# Side-chain requirements of a minibinder against 6-carboxy-5,6,7,8-tetrahydropterin synthase

The site considered here, on bacterial 6-carboxy-5,6,7,8-tetrahydropterin synthase, mixes alanine, leucine and tyrosine with histidines, acids and exposed loop backbone. A binder must cover the nonpolar surface without stranding the polar groups beside it. All structures and binding outcomes below are computed, not measured.

Target sequence: MPYELKIETAFAAAHNLLNYCGQCENLHGHNWKIEIYVQGSELDKSGMLIDFKILKDHTNTILDVLDHTYLNELPIFTDKSPSSELIAEYIFIELEKMLSELPVQVKKIVAWESEKAAASFFR

Starting 82-residue minibinder: SLEEAKREARESLEEALRAKSGDEFFYLGVLWIARYVRYITDEDMEEFLRAVEEIGKDPEYRDDMEFLRKAAEKSMRKARAQ

Initially, binder helix 2 lies against target L27, H28, Y70 and E73. Helix 4 sets F67 against target A12, A13, A14, G29 and H68, and reaches target D64 and D67 through K74. Every replacement is made in the binder, and each variant is compared with its parent, the best design so far.

## The two contact helices

Computationally, the binder carrying Y27F/A34F binds less favorably than the starting design. F27 adds target C24 and E25 to its contact with L27, while F34 keeps target Y70 but trades E73 for T69. Binder D64 loses its hydrogen bond to target H28, a cost the new packing may not repay.

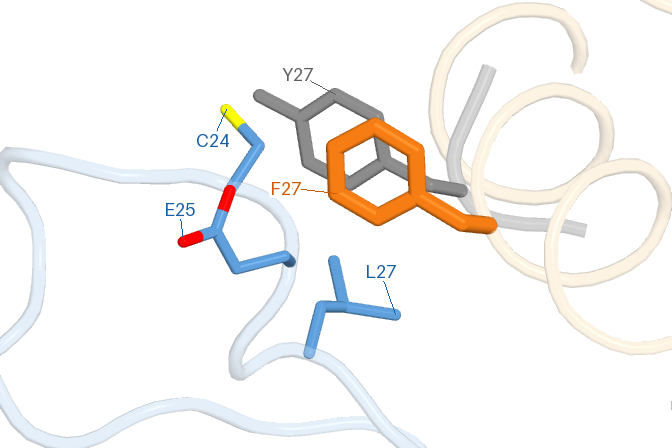
Y27F beside target C24, E25 and L27, with the old side chain gray, the new one orange and target residues blue. These views use one predicted model apiece and draw its polar contacts as dashes; the text follows the consensus of the predictions, so the two can differ.

Modelling R10E/A71M suggests better binding, and this variant becomes the parent. Position 10, on helix 1, has no steady target contact in either form. Methionine at 71 keeps alanine's contact with target H68 and extends to T69, plausibly because its long, flexible chain can follow the loop.

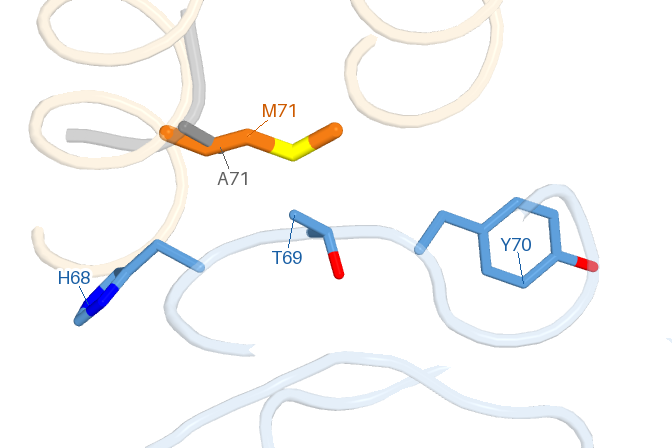
A71M with target H68, T69 and Y70.

Predicted affinity after R35K is about unchanged, and arginine is retained. The salt bridge to target E73 dwindles to a glancing contact with the shorter lysine. Keeping a positive charge near this acid may be enough.

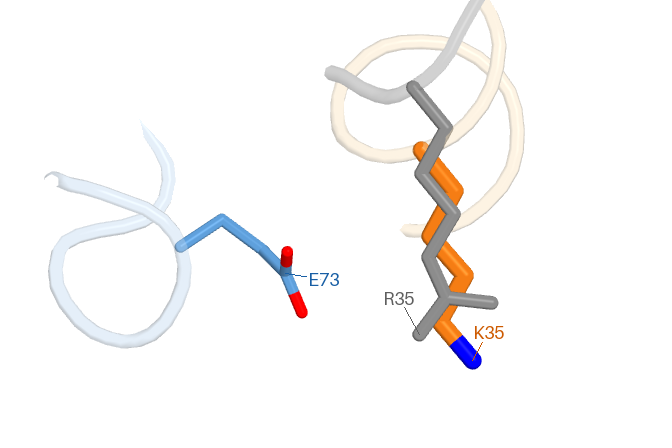
R35K with target E73.

The F26H/V30M pair compromises predicted affinity. Binder F26 rests on target L27 and H28, whereas histidine finds no steady partner. At binder position 30, methionine keeps target L27 but exchanges Y70 for H28. Either loss could be responsible.

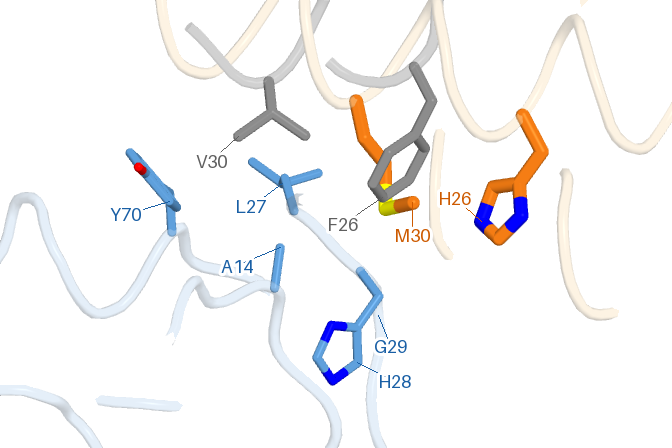
F26H/V30M with target A14, L27, H28, G29 and Y70.

If A34F/F67Y is introduced, binding is expected to weaken sharply, and no reliable complex emerges. In the parent, A34 meets target Y70 and F67 covers the target's alanine strand, which may have little room for an added hydroxyl. A34F still allowed a defined pose alongside Y27F, so suspicion leans toward tyrosine.

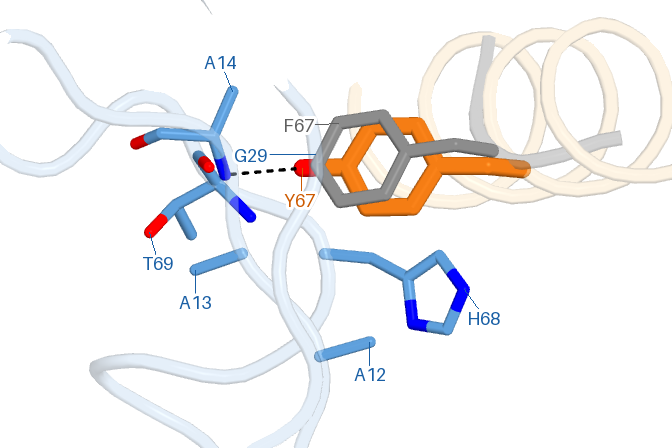
F67Y with target A12, A13, A14, G29, H68 and T69.

For this binder, V30I/K78S hinders predicted binding. Isoleucine touches target L27 and Y70 just as valine does. Serine, however, gives up the salt bridge from binder K78 to target D64, and binder K74 loses its bridge to the same acid. Weaker charge pairing is a plausible cause.

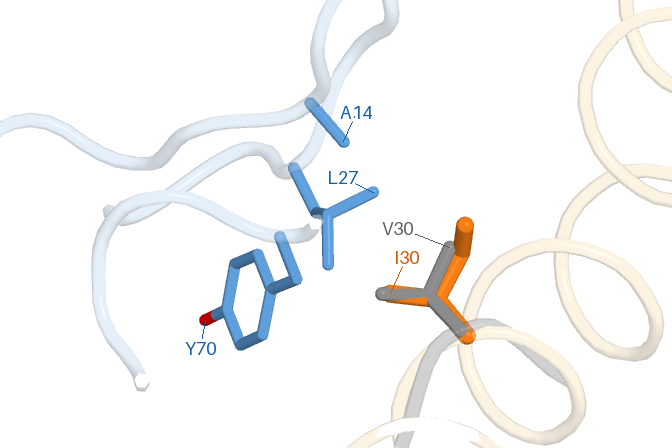
V30I with target A14, L27 and Y70.

In the model, D64H/F67N compares very unfavorably with the parent and has no dependable pose. Binder D64 only grazes target H28 and G29, so the larger change is probably the exchange of a broadly packed ring for a small polar amide.

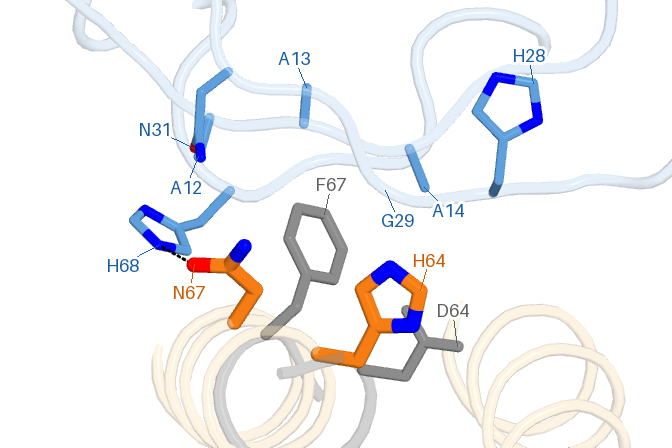
D64H/F67N with target A12, A13, A14, H28, G29, N31 and H68.

## The target's L27 loop and the surface around it

Calculations on Y27H/A51G suggest better binding, and both replacements are carried forward. Histidine keeps tyrosine's contact with target L27 but releases C24, while position 51, on helix 3, makes no steady contact. Binder F26, V30 and L31 gain target G29, A14 and L27, respectively, although binder F67 loses G29. Helix 2 may be seating more closely, but neither replacement can be credited alone.

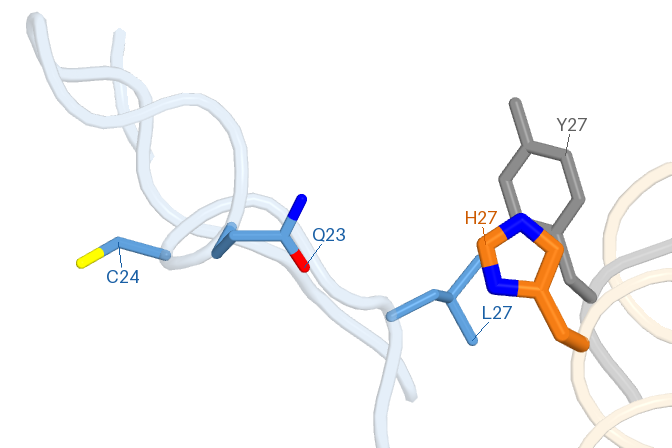
Y27H with target Q23, C24 and L27.

Computed affinity after V30Y/K74A is greatly reduced. Tyrosine keeps valine's partners and hydrogen-bonds to the backbone of target A14 and T69, but the binder shifts, pulling its F26 off target H28 and G29 and its A34 off target Y70. Alanine touches target H68 but forfeits lysine's salt bridge to target D64 and backbone hydrogen bonds at D64 and D67. The new bonds apparently cannot offset these losses.

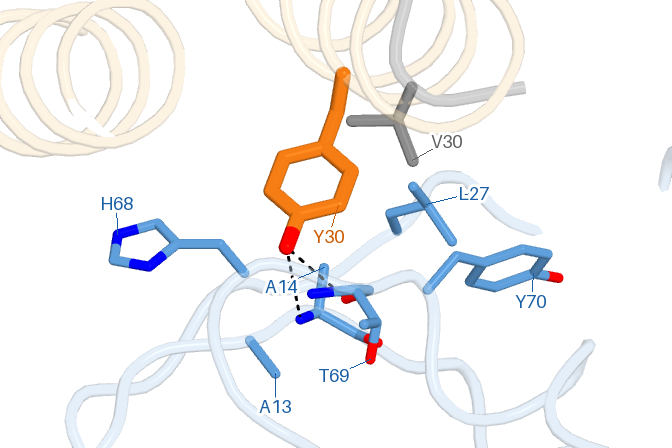
V30Y with target A13, A14, L27, H68, T69 and Y70.

The E10R reversion spares predicted affinity, and the parent keeps glutamate. Neither residue makes steady contact with the target. This indifference to charge points to A71M as the source of the earlier gain from R10E/A71M.

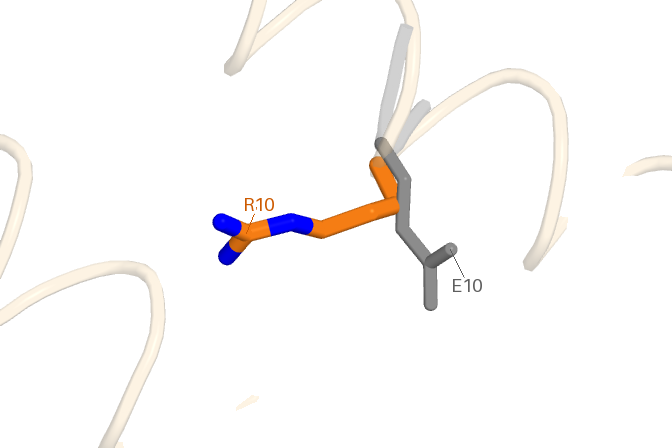
E10R, with no target residue near enough to be drawn.

If F26S is introduced, binding is predicted to improve, and this variant becomes the parent. Phenylalanine's packing on target L27, H28 and G29 gives way to a hydrogen bond from serine to the L27 backbone. Binder D23 now reaches target N26, and binder F67 regains target G29. A small hydroxyl side chain seems to suit this loop, satisfying its backbone while letting neighbors approach.

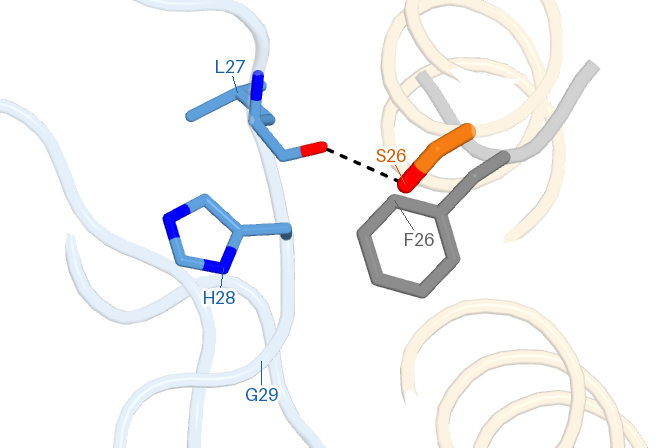
F26S with target L27, H28 and G29.

For this parent, D64Y/K74Q severely hinders predicted binding, leaving no trustworthy pose. Binder D64 makes only marginal contact with target H28 and G29, while K74 hydrogen-bonds to the backbone of target D64 and D67. Neutral glutamine may hold those carbonyls less well, or tyrosine may crowd the loop.

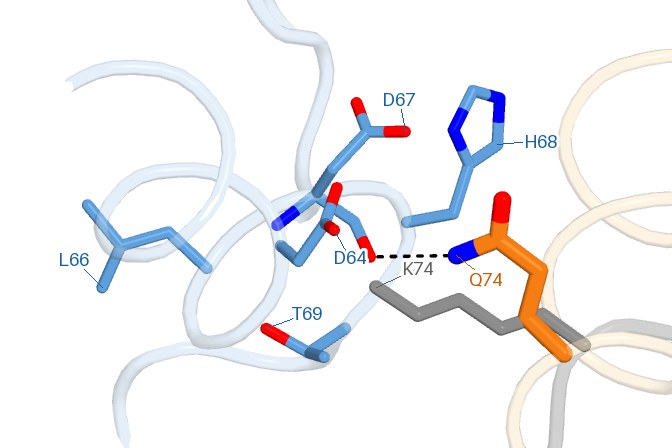
K74Q with target D64, L66, D67, H68 and T69.

Computationally, the binder carrying E24S/V30R binds far less favorably, and its placement is unresolved. Binder E24 merely brushes target N26, but V30 sits among target A14, L27 and Y70. Forcing a long, charged side chain into that largely nonpolar space is the likelier difficulty.

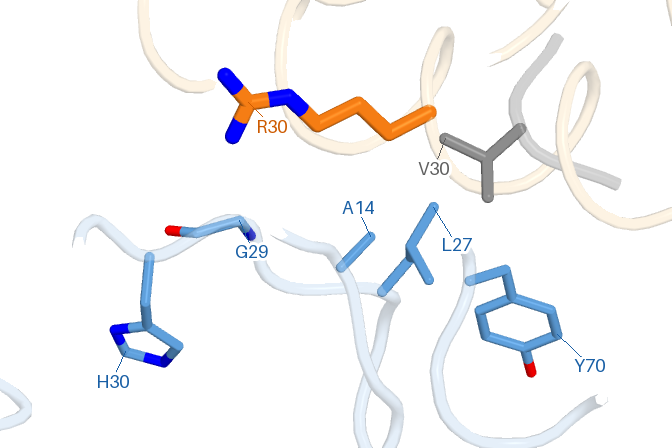
V30R with target A14, L27, G29, H30 and Y70.

Modelling S26F/R35E suggests much poorer binding. Phenylalanine regains its old packing at the expense of serine's hydrogen bond. Binder D23 and H27 lose target N26, and H27 also loses a hydrogen bond it makes in the parent to the target L27 backbone. Meanwhile, glutamate turns the salt bridge with target E73 into a close approach of like charges, probably compounding the known disadvantage of F26.

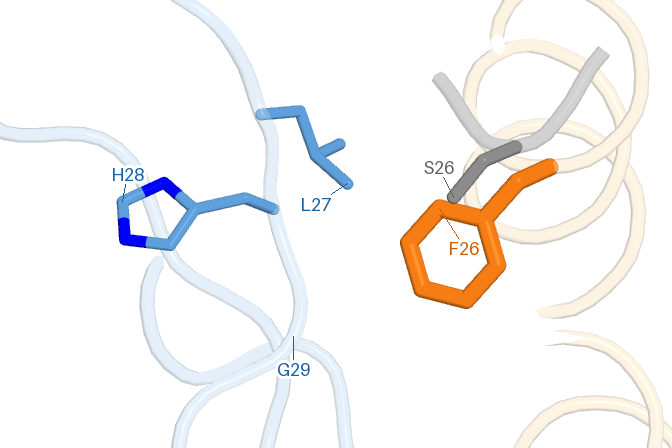
S26F with target L27, H28 and G29.

## The alanine strand and the target's H68 loop

Predicted affinity after F67K/K70A falls steeply, with no credible pose. Lysine puts a charge where phenylalanine covers the target's alanines, and alanine removes the chain with which binder K70 leans on target H68. Both changes plausibly strip away packing.

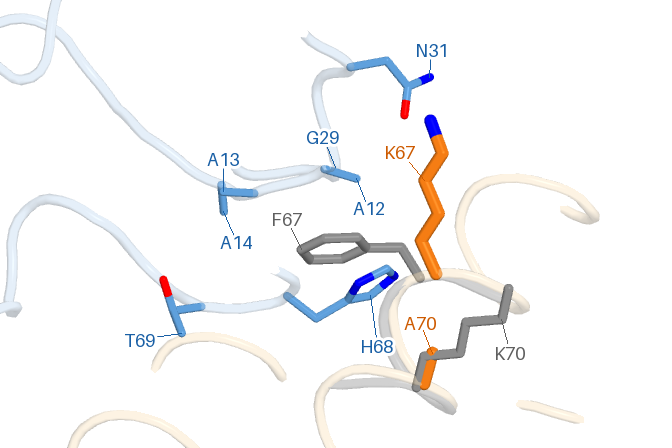
F67K/K70A laid onto the parent's pose, with target A12, A13, A14, G29, N31, H68 and T69.

The F67Y/K78N pair greatly compromises computed affinity, and the model cannot place the binder with confidence. Binder K78 has no steady target contact in this parent. As with A34F/F67Y, the inference is that the alanine strand accommodates a bare phenyl ring better than a phenol.

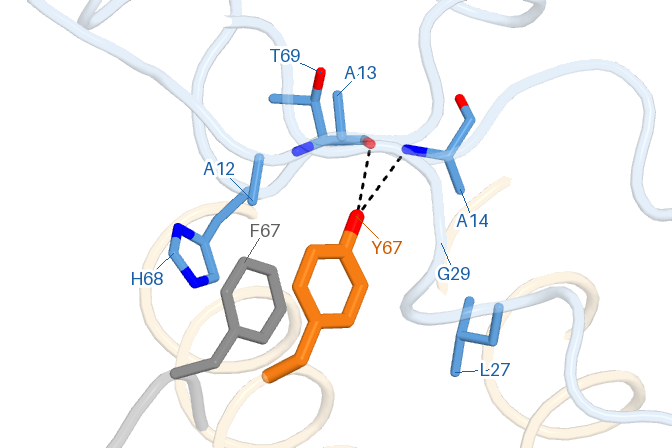
F67Y with target A12, A13, A14, L27, G29, H68 and T69.

If M71H is introduced, binding is expected to weaken drastically, and no reliable arrangement is found. Methionine lies along target H68 and T69, where a rigid, polar ring may fit poorly. Because alanine also supports a defined complex here, histidine probably interferes beyond simply losing methionine's contacts.

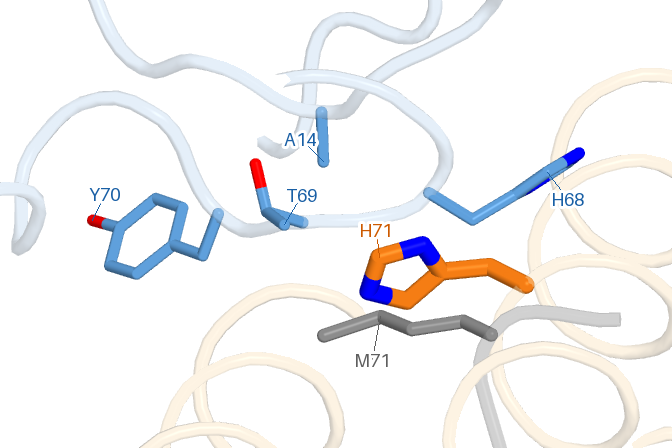
M71H with target A14, H68, T69 and Y70.

## What the target asks of a binder

The best design overall carries R10E/F26S/Y27H/A51G/A71M. It is predicted to bind far better than the starting design, with a confidently modelled interface.

Final sequence: SLEEAKREAEESLEEALRAKSGDEFSHLGVLWIARYVRYITDEDMEEFLRGVEEIGKDPEYRDDMEFLRKMAEKSMRKARAQ

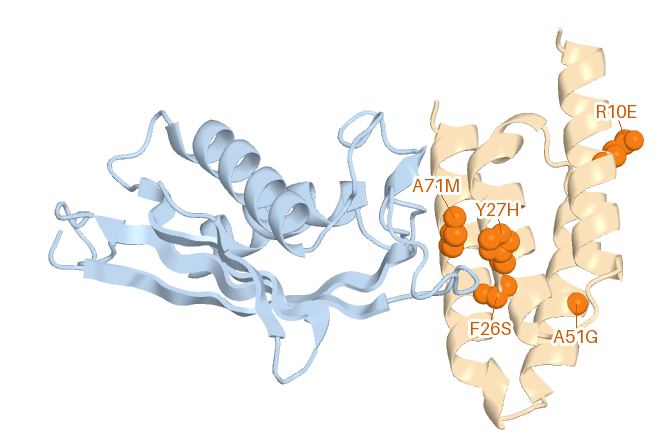
The final complex, with the target pale blue, the binder pale orange and side chains that differ from the start as orange spheres.

The predictions favor a nonpolar center. Binder F67 covers target A12–A14, G29 and H68, with flexible M71 along target H68 and T69. Compact V30, supported by L31 and A34, meets the target surface formed by A14, L27 and Y70. The case for F67 and V30 is consistent but indirect, since neither is replaced alone.

Around this center, the predictions favor polar partners for the target's backbone: binder S26 and H27 at target L27, and binder K74 at target D64 and D67. A positive side chain at binder position 35, arginine or lysine, suits target E73, while either charge serves at position 10.

The same predictions argue against polar or charged groups at binder position 67, histidine at 71, and larger residues at 30 or an aromatic ring at 26. Paired replacements also caution against phenylalanine at 34, removing the lysine at 74, and placing an acid opposite target E73.